Mutations in a nanobody designed against a Comamonas 4-alpha-L-fucosyltransferase

Target sequence: MNTDIMRVEFSHHIDASEADAEGFYEYYYEYDIYRFTLGGLSLVVRSYSDTWEQASVLRLEEAGKSRPLQPKDLKMPLVQQAREHLQSLGKQELRWFNPRHARYDPL

Starting nanobody sequence: EVQLQESGGGLVQAGGSLRLSCAASGRGFRIEAMGWFRQAPGKEREFVAEIWWEISFTYYADSVKGRFTISRDNAKNTVYLQMNSLKPEDTAVYYCAAVLGREYGSGYWGQGTQVTVSS

The predicted pose of the binder on its target:
């Protein structure tokens, strides 16, 4: 019996400047990272806390190297299963970084 | 608001070199990636090279691999494109683009800098 089951890792992050004397931040990012692993591949996804129904696919990781997705990667089992998992969490607006457009496109 | 400013374009003979720069300025942003695109007269804009800020990843169009090198200076929020062994077909307006962490949708674009390679 040889079944690959996608592993899901979750972490919460706050990435912010120090507050100034008036209590304002120059930047403040609060978000979750999901790492989906199937076989030797991992997919890294970010979802900001104040727009929790959205998620952005950031990159693929394999053998210690990272790269953005290409259009051909969208059909990978890892990507399909990660999409299904994210949708089960209520994440309706899924995006991916498309290097051909230098922006995030709908998944 | 974020602004991108390209510089370093010019006229050069085939086989020569140029170094383009693009500085990002503004507030309330975090760069995720920057890259270079180019558009020759009468042609569609095409991807040239990109570099990511959080990971050690660079990527090049096949037409420029081995001749162009993209690099960055985190302290200056600046990306560079070293263009060596230039060919007449590299003649184009070169645009800098950026993807910022909190801003969704369209990438940010500079005004462009002209590169002309004479034979």
């Amino acid at each position: 019996m040889n079944t690959d089951i996608m592993r899901v890792e979750f972490s919460h992050h706050i990435d912010a400047s120090e507050a100034d004397a008036e209590g304002f931040y120059e930047y403040y990012y609060e978000y979750d990272i999901y790492r989906f692993t199937l076989g030797g591949l991992s997919l890294v996804v970010r979802s900001y806390s104040d727009t929790w129904e959205q998620a952005s696919v950031l990159r693929l990781e394999e053998a210690g190297k990272s790269r953005p997705l290409q259009p051909k990667d969208l059909k990978m089992p890892l990507v399909q299963q990660a999409r299904e998992h994210l949708q089960s969490l209520g994440k309706q607006e899924l995006r991916w970084f498309n290097p051909r457009h230098a922006r995030y496109d709908p998944l | 608001e974020v602004q991108l400013q390209e510089s370093g374009g010019g006229l050069v003979q085939a086989g020569g070199s140029l170094r383009l720069s693009c500085a990002a300025s503004g507030r309330g942003f975090r760069i995720e990636a920057m890259g270079w695109f180019r558009q020759a007269p009468g042609k569609e804009r095409e991807f040239v090279a990109e570099i990511w800020w959080e990971i050690s990843f660079t990527y090049y169009a096949d037409s420029v691999k081995g001749r162009f090198t993209i690099s960055r200076d985190n302290a200056k929020n600046t990306v560079y494109l070293q263009m060596n062994s230039l060919k007449p077909e590299d003649t184009a307006v070169y645009y800098c683009a950026a993807v910022l962490g909190r801003e969704y949708g369209s990438g940010y674009w500079g005004q462009g800098t002209q590169v002309t390679v004479s034979s």

The site spans target strands bearing Asp15, Tyr29, Arg46, Tyr48, Arg59, Arg95, Phe97, Ala102 and Tyr104, with adjoining loops. Both chains are numbered sequentially, without an antibody numbering scheme. All structures and binding outcomes are computed, not measured. The starting nanobody, the first running best, has no reliably modelled binding mode.

Grafting F57D onto the running best leaves its predicted grip essentially unchanged. Neither phenylalanine nor aspartate at this CDR2 position yields a dependable pose, and Phe57 stays.

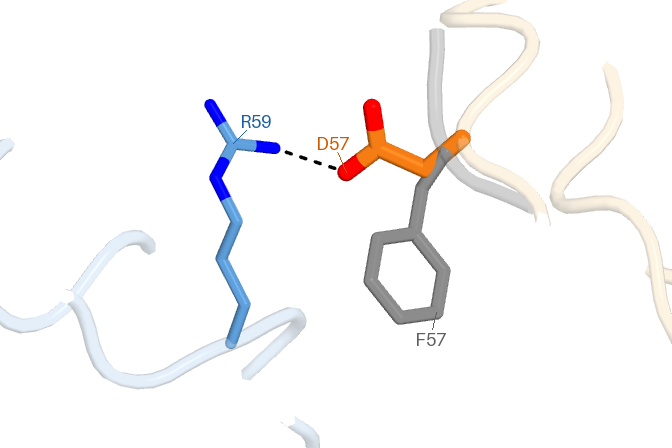
F57D near target Arg59, with the old binder overlaid on the new pose, the old side chain gray, the new one orange and target residues blue. The close-ups each come from a single predicted structure, whose polar contacts are dashed; the text counts only contacts that most of the models share.

When W53F+G101R is introduced, predicted binding improves, giving a new running best. A defined pose emerges in which CDR3 Arg101 forms a salt bridge with target Asp15, hydrogen-bonds to Tyr48 and lies against Tyr29, despite the nearby positive Arg46. Phe53 in CDR2 makes no consistent contact, so the arginine is the likelier contributor, though neither is tested alone.

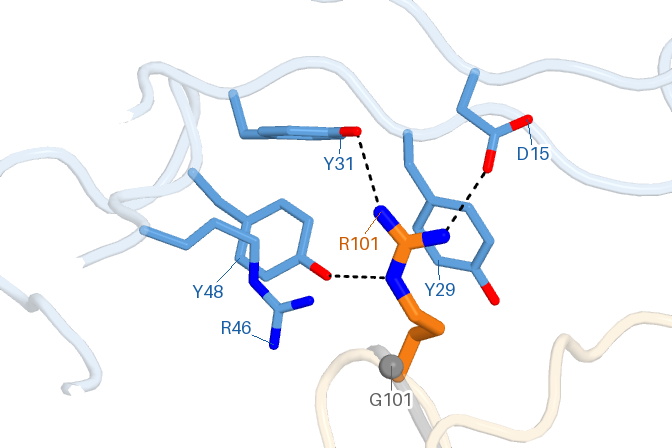
G101R with target Asp15, Tyr29, Tyr31, Arg46 and Tyr48.

With F57I+G105T, modelled binding drops. Binder Phe57 rests on target Ser66, Arg67 and Pro68, and the smaller isoleucine loses Pro68. CDR3 position 105 only grazes target Arg103 either way. A new backbone hydrogen bond between the two chains' Tyr104 residues evidently does not compensate, and the pair is discarded.

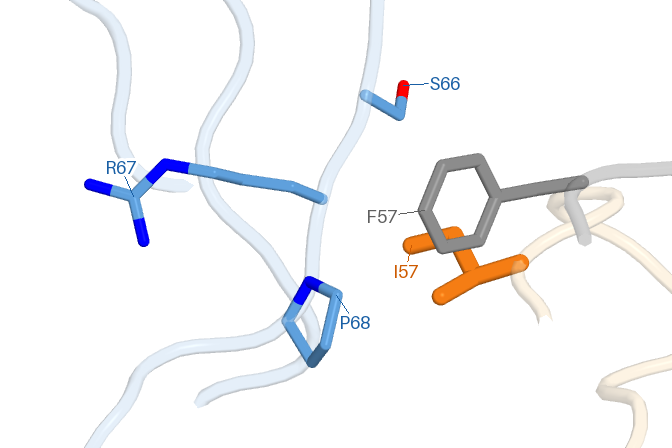
F57I with target Ser66, Arg67 and Pro68.

Grafting R102F onto the running best greatly loosens its predicted grip, leaving no reliable pose. CDR3 Arg102 lies against target Tyr29 and Tyr48, pairs with Asp50 and hydrogen-bonds to Thr51. Phenylalanine can supply neither polar interaction, which probably explains the loss. Arg102 stays.

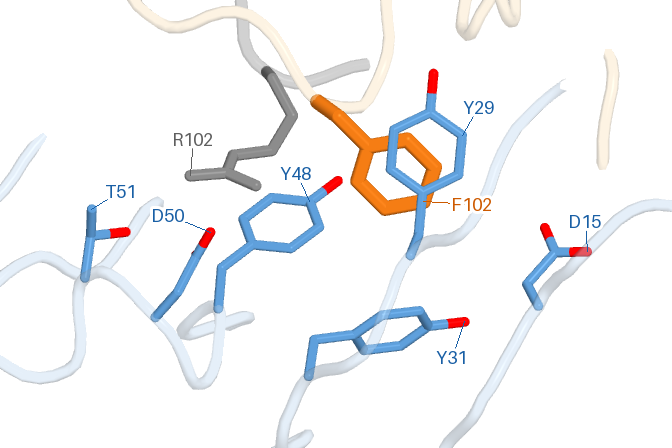
R102F overlaid on the earlier pose, with target Tyr29, Tyr48, Asp50 and Thr51.

When I55E is introduced, predicted binding improves. CDR2 Ile55 simply leans on target Arg59, whereas glutamate keeps that packing and adds a salt bridge, the likely source of the gain. Binder Tyr59 also gains a hydrogen bond to target Gln70, while Phe57 leaves Pro68. Glu55 joins the running best.

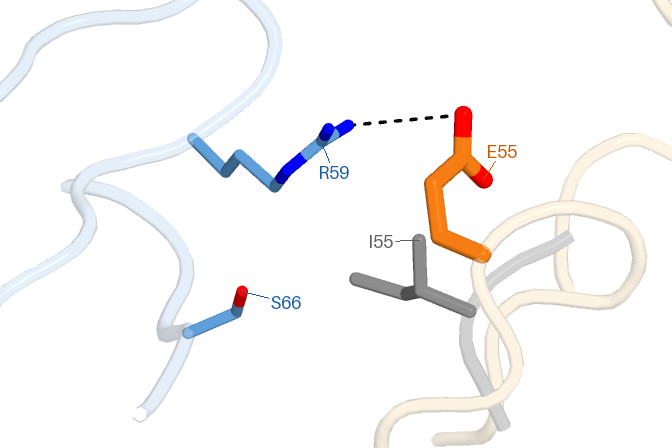
I55E with target Arg59 and Ser66.

With R30Y+Y104K, modelled binding falls sharply, and both are rejected. CDR1 Arg30 forms a salt bridge with target Asp15 and contacts Tyr27 and Tyr29; tyrosine keeps Tyr29 but only hydrogen-bonds to Asp15 and loses Tyr27. In CDR3, Tyr104 sits against target Arg95 and Tyr104, while lysine, possibly repelled by Arg95, finds no lasting partner. Either change could be responsible.

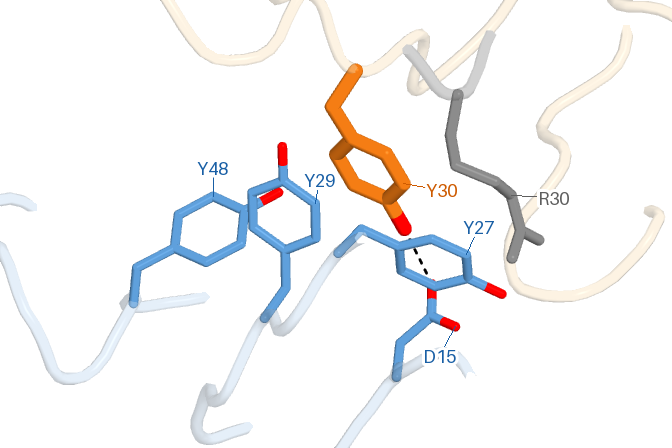
R30Y with target Asp15, Tyr27 and Tyr29.

Grafting W52G+Y59W onto the running best greatly loosens its predicted grip. In CDR2, glycine removes the Trp52 ring that covers target Phe97. Trp59 reaches Phe97 and keeps Pro68, but lacks the tyrosine's contacts with target Arg67 and Gln70. The pose shifts, with binder Arg30 trading target Asp15 for Asp50. Neither mutation is isolated or kept.

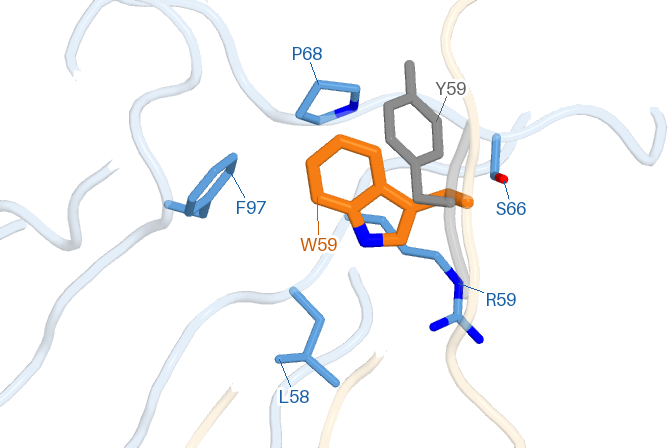
Y59W with target Arg59, Ser66, Pro68 and Phe97, the old binder overlaid on the new pose.

When E54A is introduced, predicted binding is much weakened. CDR2 Glu54 sits near the like-charged target Asp15, so removing it might look helpful. Alanine nestles against target Tyr29, Tyr31 and Arg46, but the nanobody shifts and its Arg30 loses Asp15 and Tyr27. Glu54 is retained and may help set the pose, although its own contacts do not show how.

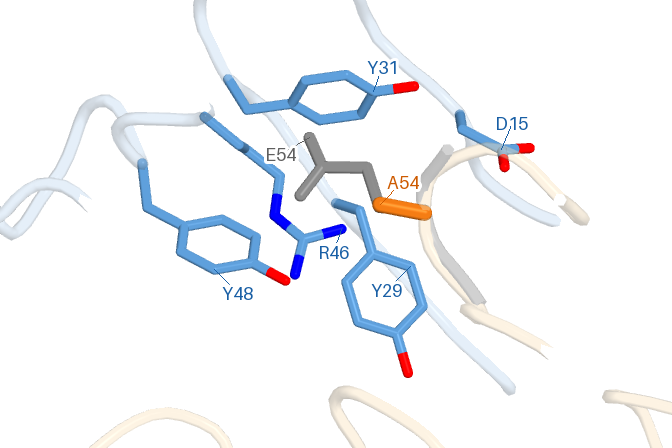
E54A with target Asp15, Tyr29, Tyr31 and Arg46, the old binder overlaid on the new pose.

With A33T, modelled binding falls sharply and the pose becomes uncertain. CDR1 Ala33 has no regular target partner, so the contacts offer no explanation. The running best is unchanged.

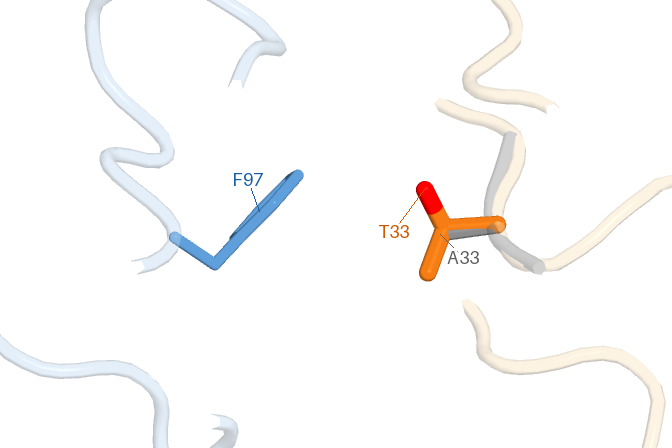
A33T overlaid on the earlier pose, with target Phe97.

Grafting F57S+Y104Q onto the running best loosens its predicted grip. Binder Ser57 only brushes target Ser66, giving up the phenylalanine's packing against Arg59, Ser66 and Arg67. Binder Gln104 keeps the tyrosine's partners and adds hydrogen bonds to target Ser56 and Arg95. The lost packing may outweigh these bonds, and the pair is dropped.

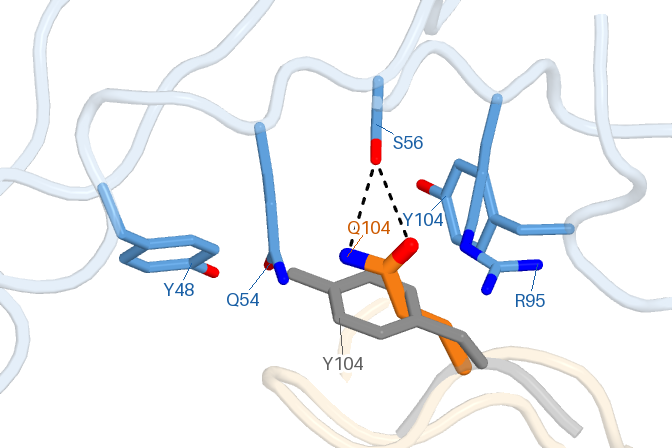
Y104Q with target Ser56, Arg95 and Tyr104.

When A33T+S106G is introduced, predicted binding improves greatly, and both enter the running best. Binder Thr33 now contacts target Phe97, and Trp52 gains Leu58. CDR3 Gly106 touches the target only lightly, like the serine before it, but neighboring Gly107 gains a backbone hydrogen bond to target Ala102. Since A33T alone fares badly, S106G makes the difference here, perhaps by letting the loop settle closer. Whether it needs Thr33 is untested.

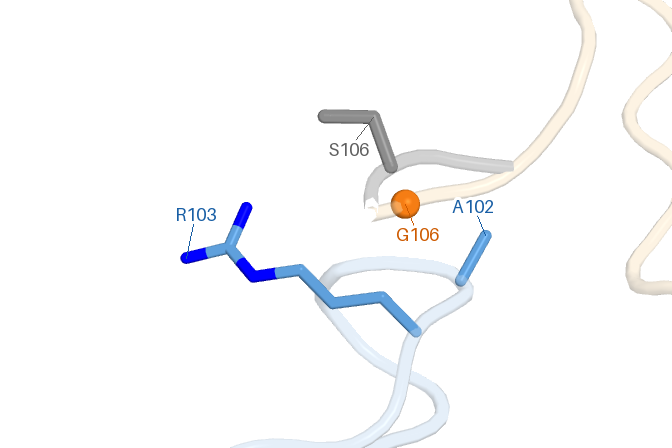
S106G with target Ala102 and Arg103.

With E54A+R102G, modelled binding falls sharply, and neither is kept. Binder Ala54 again moves against target Tyr29, Tyr31 and Arg46 in a shifted pose, while Gly102 forfeits the arginine's hold on Tyr29, Tyr48, Asp50 and Thr51. This agrees with the earlier single mutations at both positions.

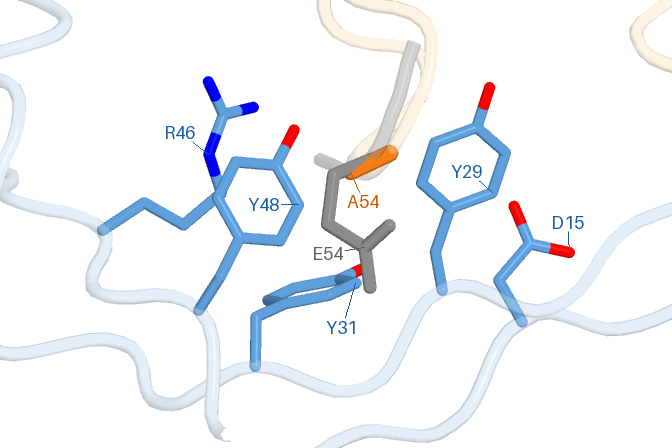
E54A with target Tyr29, Tyr31, Arg46 and Tyr48, the old binder overlaid on the new pose.

Grafting E32V+Y104Q onto the running best greatly loosens its predicted grip, and no dependable pose remains. CDR1 Glu32 forms a salt bridge with target Arg46 and a hydrogen bond with target Tyr104, which a valine side chain cannot do. The binder also loses its own Tyr104 ring, so the cause is unresolved. Both are discarded.

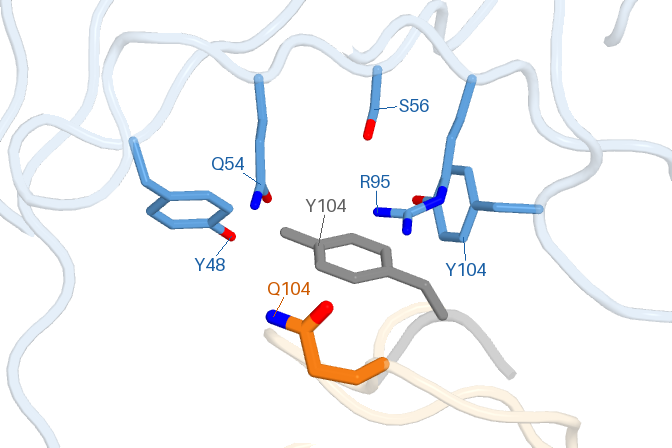
Y104Q overlaid on the earlier pose, with target Ser56, Arg95 and Tyr104.

When E32D is introduced, predicted binding weakens. Binder Asp32 keeps both interactions with target Arg46 and Tyr104, so the contacts do not account for the decline. The shorter side chain may reach them with poorer geometry. Glu32 stays.

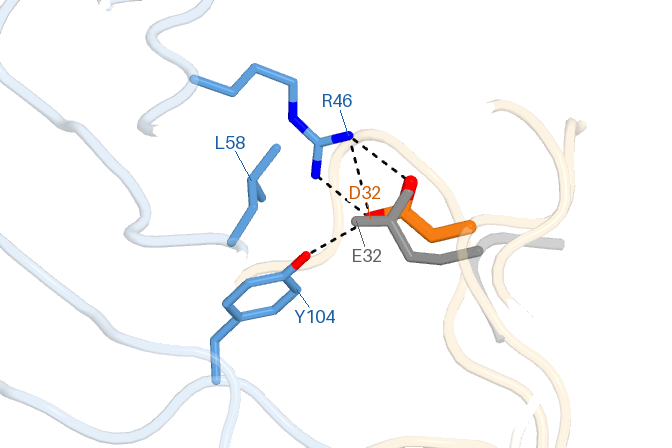
E32D with target Arg46, Leu58 and Tyr104.

With F57I+G107P, modelled binding rises, giving a new running best. Binder Ile57 keeps only target Arg59 among the phenylalanine's partners, while binder Tyr59 picks up Ser66. Pro107 replaces the backbone hydrogen bond to target Ala102 with packing and may stiffen CDR3. F57I is part of an earlier decline, which hints at proline as the contributor, but neither is isolated.

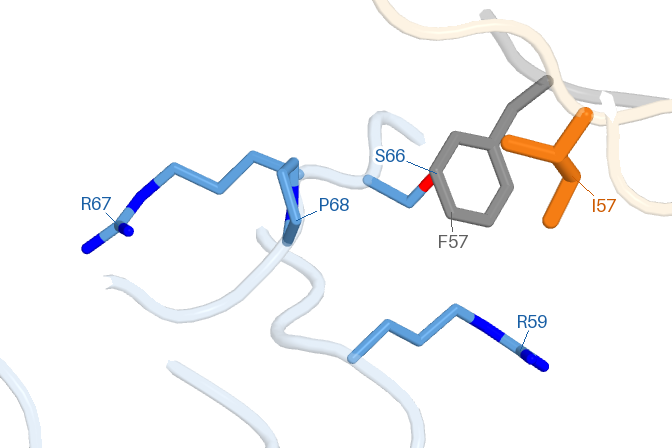
F57I with target Arg59, Ser66, Arg67 and Pro68.

Grafting R101I+Y104D onto the running best leaves its predicted grip about the same, and the pair is not adopted. Binder Ile101 keeps target Tyr29 and loses the bonds to Asp15 and Tyr48, but also removes a positive charge beside Arg46. Binder Asp104 trades aromatic packing for a salt bridge with target Arg95. These gains and losses may cancel.

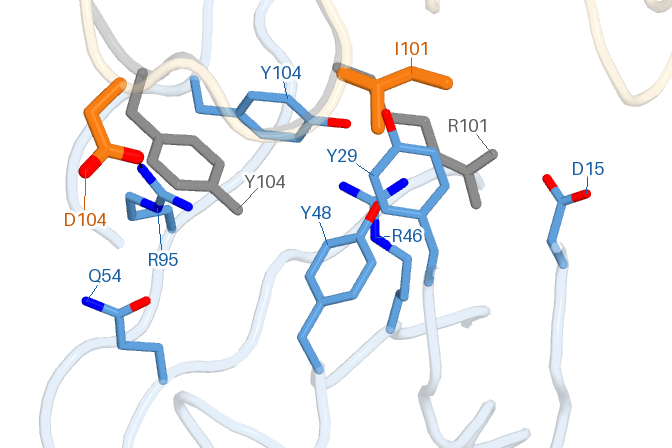
R101I+Y104D with target Asp15, Tyr29, Arg46, Tyr48, Arg95 and Tyr104.

When P107W is introduced, predicted binding is much weakened. Binder Trp107 still contacts target Ala102 and adds a hydrogen bond to its backbone, and binder Arg30 regains Asp15. However, binder Tyr59, in CDR2, loses target Ser66 and Arg67. The local contacts do not explain the size of the drop, which may reflect the bulky ring displacing the nanobody. Pro107 stays.

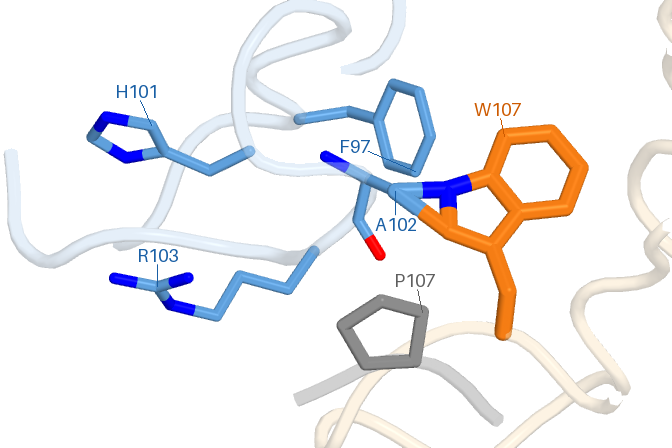
P107W with target Phe97, His101, Ala102 and Arg103.

The best design carries A33T+W53F+I55E+F57I+G101R+S106G+G107P. It has a confidently modelled interface and is predicted to bind far better than the start.

Final sequence: EVQLQESGGGLVQAGGSLRLSCAASGRGFRIETMGWFRQAPGKEREFVAEIWFEESITYYADSVKGRFTISRDNAKNTVYLQMNSLKPEDTAVYYCAAVLRREYGGPYWGQGTQVTVSS

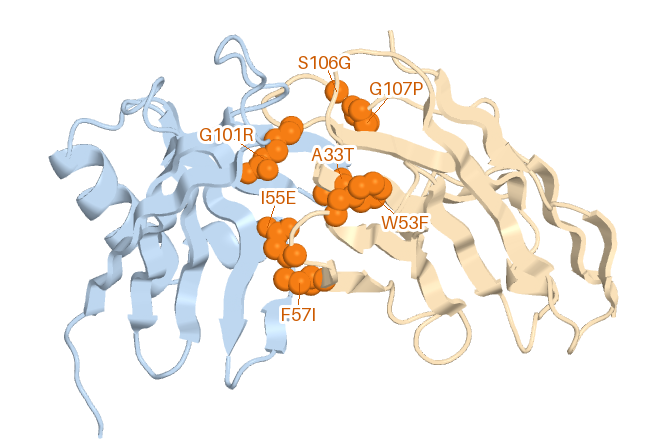
The final complex, with the target pale blue, the binder pale orange and side chains that differ from the start as orange spheres.

For this target, the predictions favor complementary charges set among aromatic contacts. Binder Arg102 suits the target patch of Tyr29, Tyr48, Asp50 and Thr51, and Arg101 suits Asp15, although it can be exchanged alongside Y104D. Glutamates at binder positions 32 and 55 pair with target Arg46 and Arg59. Packing comes from binder Arg30 on target Tyr27 and Tyr29, Trp52 on Leu58 and Phe97, Tyr59 on Ser66 through Pro68, and Tyr104 on Arg95 and Tyr104. Near target Ala102, the models favor compact residues, binder Gly106 and Pro107. They disfavor replacing binder Arg102, shortening Glu32, placing tryptophan at 107, introducing Thr33 without Gly106, and changing Glu54 to alanine merely to relieve an apparent charge clash.